A nanobody against a rhodanese-related sulfurtransferase

The surface this nanobody covers is a stretch of β-strands and adjoining loops on a rhodanese-related sulfurtransferase from the Terrabacteria group. It presents acidic side chains alongside an exposed tyrosine, a tryptophan and a leucine. The target sequence may represent just one domain of the protein.

Target: MSILADIQKWYASNCDGEWEHGFGITINTLDNPGWSVTINLKDTNLEGKNFEPFQNEASEERWIYCSVEENKFRGAGDETKLEEILKVFLDWAFVAKRRLVETARTAH

Starting nanobody: EVQLVESGGGLVQAGGSLGLSCSASGLLLSIYDVGWYRQAPGKQREFVARISTRGSTDYADTVKGRFTISRDNAKNTVYLQMNSLKPEDTAVYYCSSLLADIVEYWGQGTLVTVSS

Predicted complex (target, then binder):
């Protein structure tokens, strides 16, 4: 499944008439240049889930930063990093689902 | 470890000039917006100047025309040139870096004293 399709599914699964009014996903460009991604985690299954901050500043032109603070996933990167930021989020979000599936199979 | 270190503070007579610098380790300042803030005794920290990653500058009204912020990305350093100093410019000056309105670092500050 494509990264765009997975982001759409995650967003849709959290729409309940209330959560999306907090601007659930925001993608902006940056003056650097670059991309900024903010994803609202409050009242989702990701709220309070541990996230290992991810940072790589290879050069002025190639950099990425992802963190979770105050119930928000925040990613920023140079102009080539939008897809990678979204992939970092999805990989983190799916780790919890992957563990549940593995635990159920192992338990039996 | 990320560190921002201010230097260049000291005692100067009113009407004089002083140059501050903010050097970074553990980050590439070139991808951060960088600002200078100051805090006088008994007052809240206030904005002084900011320079964007693209070199766009912004200044507090109280310092406009007297202070100049600049950056040297090759040296990983941001500067604040302070001219026509007044006693009311006396404060601890702090360097701050901000990435995409998300990641914020602060230096420990450098004291500037302007005597009348």

Every structure and every effect on binding described here is computed, not measured. Residues are numbered sequentially along each chain, without an antibody numbering scheme. Each trial makes substitutions in the working design, meaning the best nanobody so far, and is compared with it.

1. S52T+R54K comes out behind the starting design in the prediction. Both positions lie in CDR2, where S52 has no lasting contact with the target and R54 rests against target D31. The variant cannot be placed reliably, so its contacts are unknown. Lysine keeps the positive charge but lacks arginine's broad guanidinium group, while threonine adds a branch near the backbone. Either could be responsible, and neither is kept.

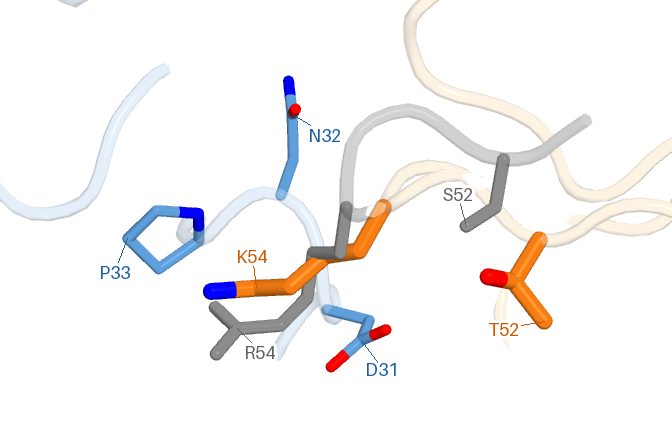
S52T+R54K near target D31, N32 and P33, with old side chains in gray, new ones in orange and target residues in blue. Only one of the repeated predictions is pictured each time, with dashes for its possible hydrogen bonds; some don't hold up in repeat predictions, and the text doesn't count them.

2. V103W comes out ahead in the prediction. In CDR3, the valine reaches only target Y65. Tryptophan keeps that contact, spreads over target S67, R74, G75 and A76, and hydrogen-bonds to S67. A glycine and an alanine leave a strand relatively bare, which plausibly makes room for a broad, flat ring. Elsewhere, the nanobody's Y32 settles against target E57 and its Y105 gains a hydrogen bond to target Y65. W103 joins the working design.

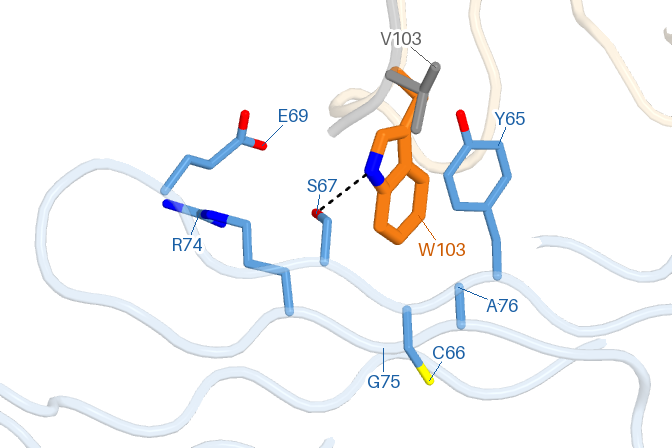
V103W beside target Y65, S67, R74, G75 and A76.

3. With L27T, the prediction is essentially unchanged. The CDR1 leucine only grazes target E57, whereas threonine hydrogen-bonds to both E57 and target Y65. At the same time, the nanobody's Y32 loses its hydrogen bond and its packing with E57. The new bonds therefore seem to replace existing interactions, with no net gain. The working design keeps L27.

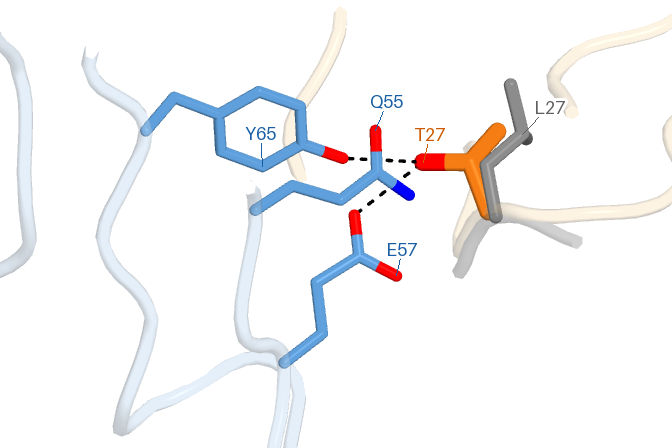
L27T with target Q55, E57 and Y65.

4. Y32L falls behind in the prediction. This CDR1 tyrosine lies against target E57 and hydrogen-bonds to it, but leucine has no polar group to offer the carboxylate and makes no persistent contact. The nanobody's I31 also leaves E57, and its Y105 loses the bond to target Y65. New contacts from nanobody L27 and I31 to target Y65, and from nanobody N73 to target E60, apparently do not compensate. Y32 stays.

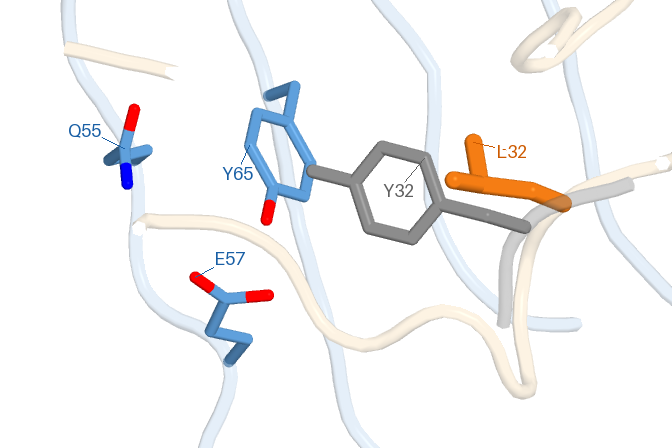
Y32L with target Q55, E57 and Y65.

5. Y32H comes out about level with the working design in the prediction. Histidine only brushes target E57 and Y65, so the tyrosine's hydrogen bond is gone, as is the bond from nanobody Y105 to target Y65. The contacts do not explain why these losses cost so little. Possibly a polar ring is more at ease than leucine beside a carboxylate. The substitution is not carried forward.

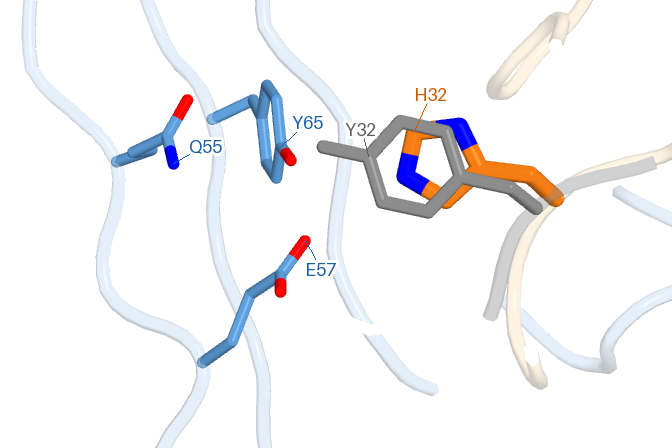
Y32H with target Q55, E57 and Y65.

6. The prediction puts I31V behind. In CDR1, I31 sits against target E57, E60 and W63 and makes a backbone hydrogen bond to target N32. Valine is shorter by just one carbon, yet the variant has no dependable bound arrangement. The extra reach of isoleucine may be needed to fill the space beside W63. I31 is retained.

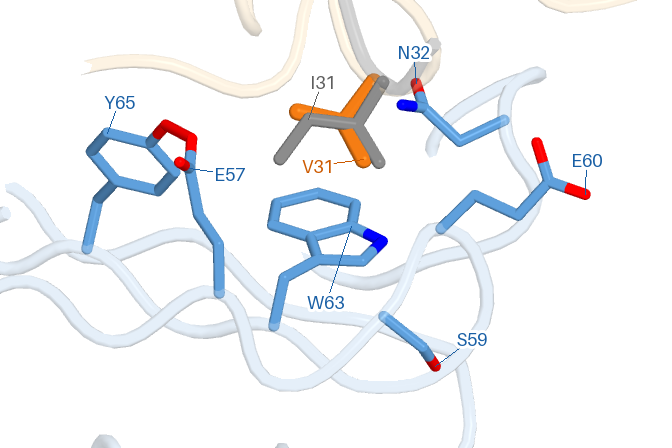
I31V among target N32, E57, E60 and W63.

7. L27N+I102E comes out far behind in the prediction. L27 in CDR1 has only a glancing contact with target E57, and I102 in CDR3 lies against target R74. Glutamate might be expected to pair with that arginine, but no convincing complex emerges. The pair removes hydrophobic side chains from both loops and adds negative charge near a largely acidic surface. Its effects cannot be separated, and both substitutions are dropped.

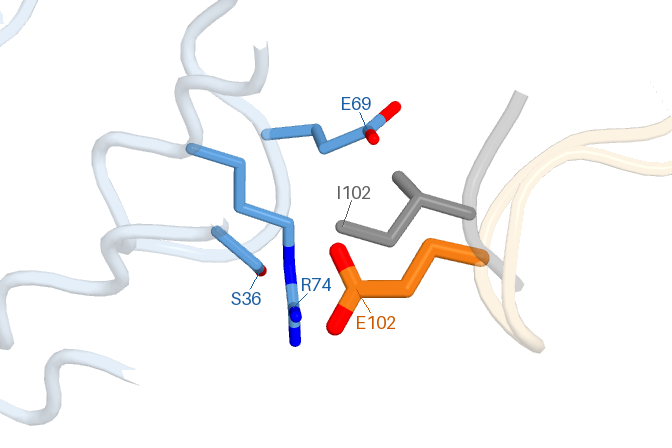
I102E laid onto the earlier design's pose, near target S36, E69 and R74.

8. G26F+L99F also lands far behind in the prediction. G26 in CDR1 just skims target Q55, while L99 in CDR3 nestles against target W63 and Y65. With both phenylalanines present, the nanobody's position is uncertain. Replacing glycine can restrict a loop's backbone, and enlarging an already packed leucine can crowd an interface, but this trial cannot distinguish the two. The working design is unchanged.

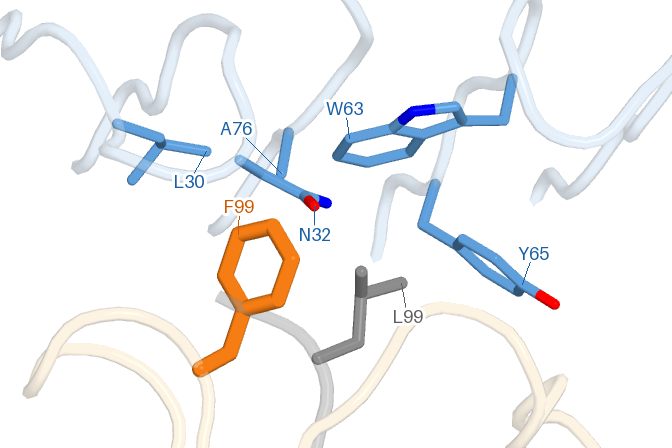
L99F among target L30, N32, W63, Y65 and A76.

9. For Y32D+R54I, the prediction is far behind the working design. Before the change, Y32 in CDR1 hydrogen-bonds to target E57 and R54 in CDR2 lies against target D31. Afterwards no trustworthy pose remains. Aspartate would bring a negative charge toward E57, and isoleucine would remove a positive one beside D31. Both seem ill suited to these acidic partners, though their separate costs are unknown. Neither is kept.

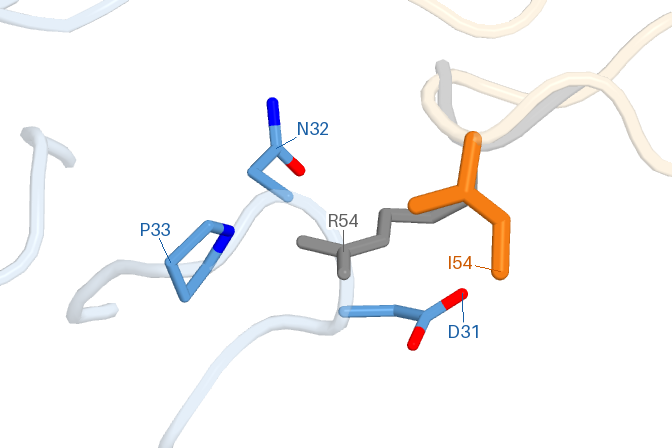
R54I laid onto the earlier design's pose, near target D31, N32 and P33.

10. A100G leaves the nanobody far behind in the prediction. The methyl group of this CDR3 alanine touches target L30, and without it the complex cannot be modelled with confidence. One small contact seems a thin explanation for so large a loss. Glycine also makes a backbone more flexible, so it may loosen the loop that presents the nanobody's L99 and W103. A100 stays.

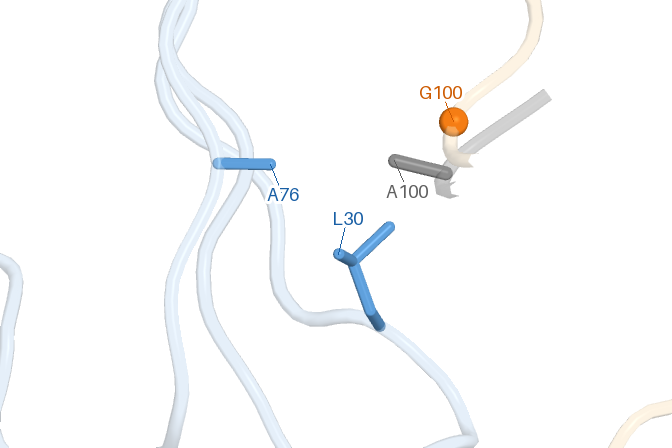
A100G near target L30 and A76.

11. S30K comes out behind in the prediction. The CDR1 serine lies against target E60, so a lysine might seem well placed for a salt bridge. The variant, however, has no reliable pose in which to look for one. Perhaps the position is too close to the target for a long side chain, whatever its charge. The working design keeps S30.

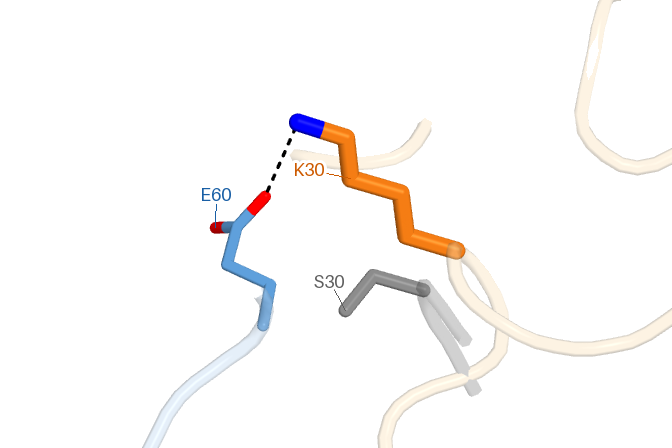
S30K beside target E60.

12. L27F+L28F moves ahead in the prediction. In CDR1, F27 grazes target E57 much as leucine does. F28 preserves the backbone hydrogen bond to E57 and the packing on E57 and target S59, and extends to target E60. Nearby, nanobody Y32 gains a hydrogen bond to target Y65 but stops packing on E57, and nanobody Y105 loses its bond to Y65. The wider coverage by F28 is a plausible source of the gain, although neither substitution is tested alone. Both enter the working design.

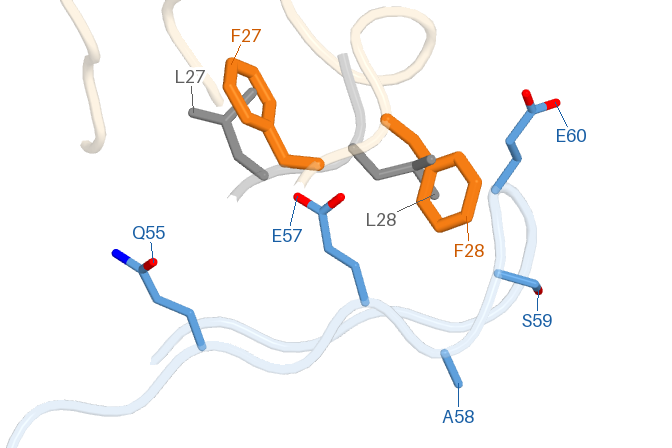
L27F+L28F along target Q55, E57, A58, S59 and E60.

13. R54Y+Y105M comes out far behind in the prediction. In the current working design, R54 in CDR2 lies against target D31 and hydrogen-bonds to its backbone, while Y105 in CDR3 hydrogen-bonds to target Q55. The variant gives no credible placement. It gives up a positive charge at one position and a hydroxyl at the other, and either loss could matter. Both substitutions are discarded.

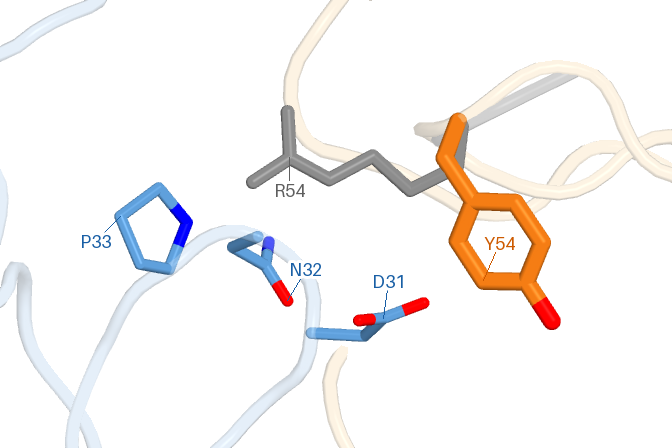
R54Y laid onto the earlier design's pose, near target D31, N32 and P33.

14. The prediction places F28H+Y105N behind. H28 in CDR1 keeps the phenylalanine's contacts with target E57, S59 and E60 and even adds a hydrogen bond to E57. However, nanobody Y32 loses its own bond to E57, and the shorter N105 in CDR3 no longer holds target Q55. As with L27T, a new partner for E57 coincides with the loss of an old one. The setback cannot be assigned to either substitution, and neither is kept.

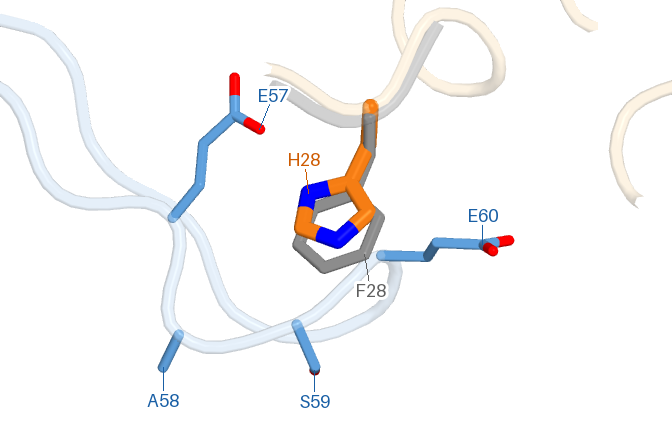
F28H beside target E57, A58, S59 and E60.

15. L99F on its own falls far behind in the prediction. The CDR3 leucine fits against target W63 and Y65, whereas the phenylalanine variant has no well-defined bound position. This substitution is thus enough to cause a large predicted loss without the G26F of trial 8. Aromatic neighbors do not guarantee room for another ring, and the site probably suits leucine's smaller, branched shape. L99 remains.

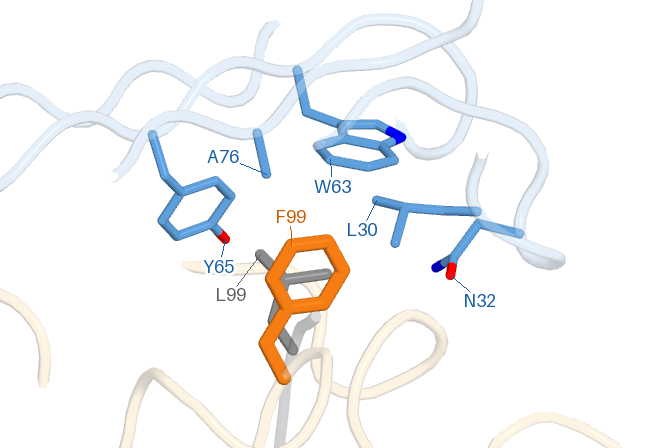
L99F among target L30, N32, W63, Y65 and A76.

16. F27D comes out far behind in the prediction. Where the CDR1 phenylalanine only skims target E57, aspartate presses against it and brings two negative charges close together. Repulsion is the likely cause, since the neutral threonine is tolerated here in trial 3. A position that contributes little contact can still do considerable harm. F27 is retained.

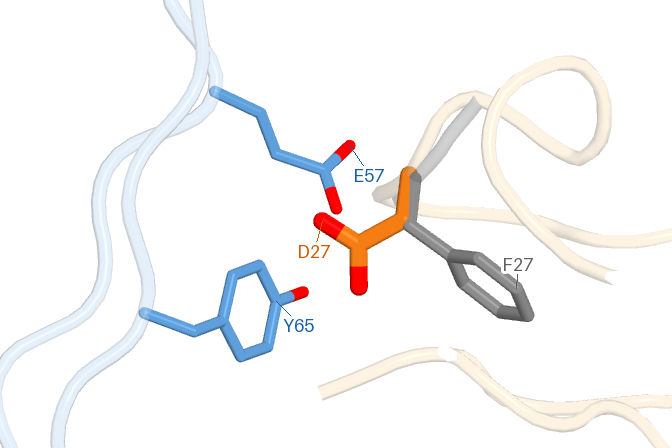
F27D next to target E57 and Y65.

17. W103L+Y105L slips behind in the prediction. In CDR3, W103 by now covers target Y65, C66, S67, R74, G75 and A76 and hydrogen-bonds to S67. Leucine keeps only Y65, like the original valine. L105 loses the tyrosine's bond to target Q55, and nanobody Y32 loses its bond to Y65, although nanobody I102 gains contact with Y65. The result agrees with trial 2 on the value of tryptophan, but Y105L may share the cost. Neither is adopted.

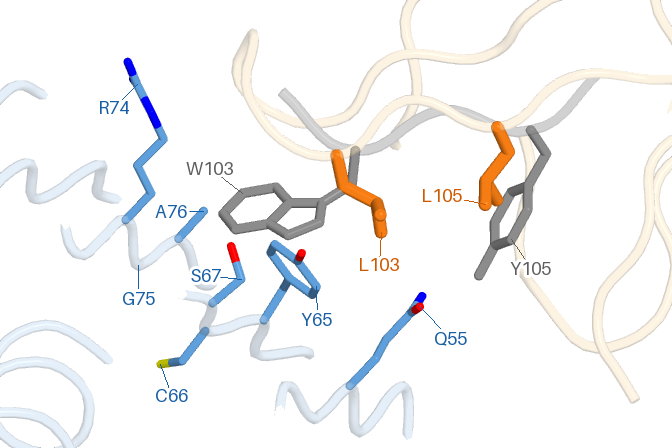
W103L+Y105L with target Q55, Y65, S67, R74, G75 and A76.

18. Y32R comes out ahead in the prediction. The CDR1 tyrosine hydrogen-bonds to target E57 and Y65. Arginine keeps the bond to Y65 and forms a salt bridge with E57, so charge complementarity probably accounts for the gain. Elsewhere, nanobody S30 gains a hydrogen bond to target E60, while nanobody A100 loses contact with target L30, which suggests that this contact is itself dispensable. R32 is carried forward.

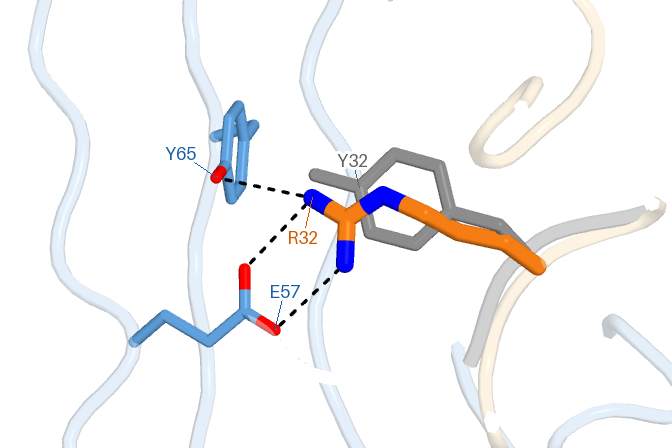
Y32R with target E57 and Y65.

The best design overall carries L27F+L28F+Y32R+V103W. It comes out far ahead of the starting nanobody in the prediction, and its modelled interface is moderately confident.

Final nanobody: EVQLVESGGGLVQAGGSLGLSCSASGFFLSIRDVGWYRQAPGKQREFVARISTRGSTDYADTVKGRFTISRDNAKNTVYLQMNSLKPEDTAVYYCSSLLADIWEYWGQGTLVTVSS

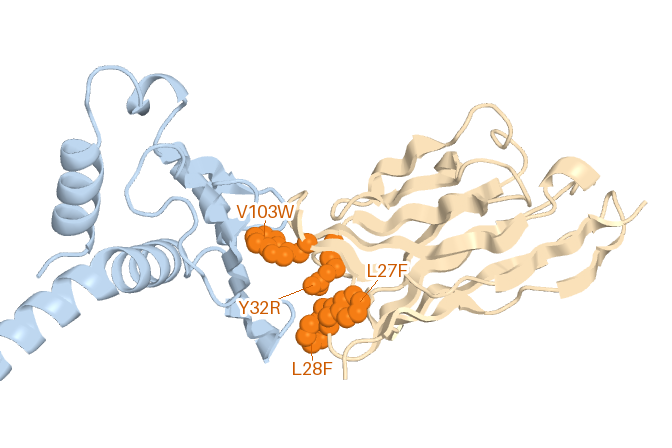
The whole final complex, with the target in pale blue, the nanobody in pale orange and the side chains that differ from the start as orange spheres.

Against this target, the predictions favor a CDR1 that complements the acidic stretch around target E57 and E60. Nanobody position 32 does best with arginine, which engages both E57 and target Y65. Phenylalanines at 27 and 28 are favored as a pair, with F28 lying along the target strand and bonding to E57 through its backbone. Serine at 30 meets E60, and isoleucine at 31 rests on target W63. In CDR2, R54 holds target D31, though it is only ever replaced together with another residue.

In CDR3, the predictions favor closely fitted hydrophobic side chains: leucine at 99 against target W63 and Y65, and tryptophan at 103 across the patch from target Y65 to S67 and R74 to A76. Alanine at 100 may steady the loop, and isoleucine at 102 lies on target R74. They disfavor negative charge near target E57, leucine at nanobody position 32, lysine at 30, valine at 31, phenylalanine at 99 and glycine at 100. Extra hydrogen bonds to E57 bring no predicted gain in the variants where an existing one is lost.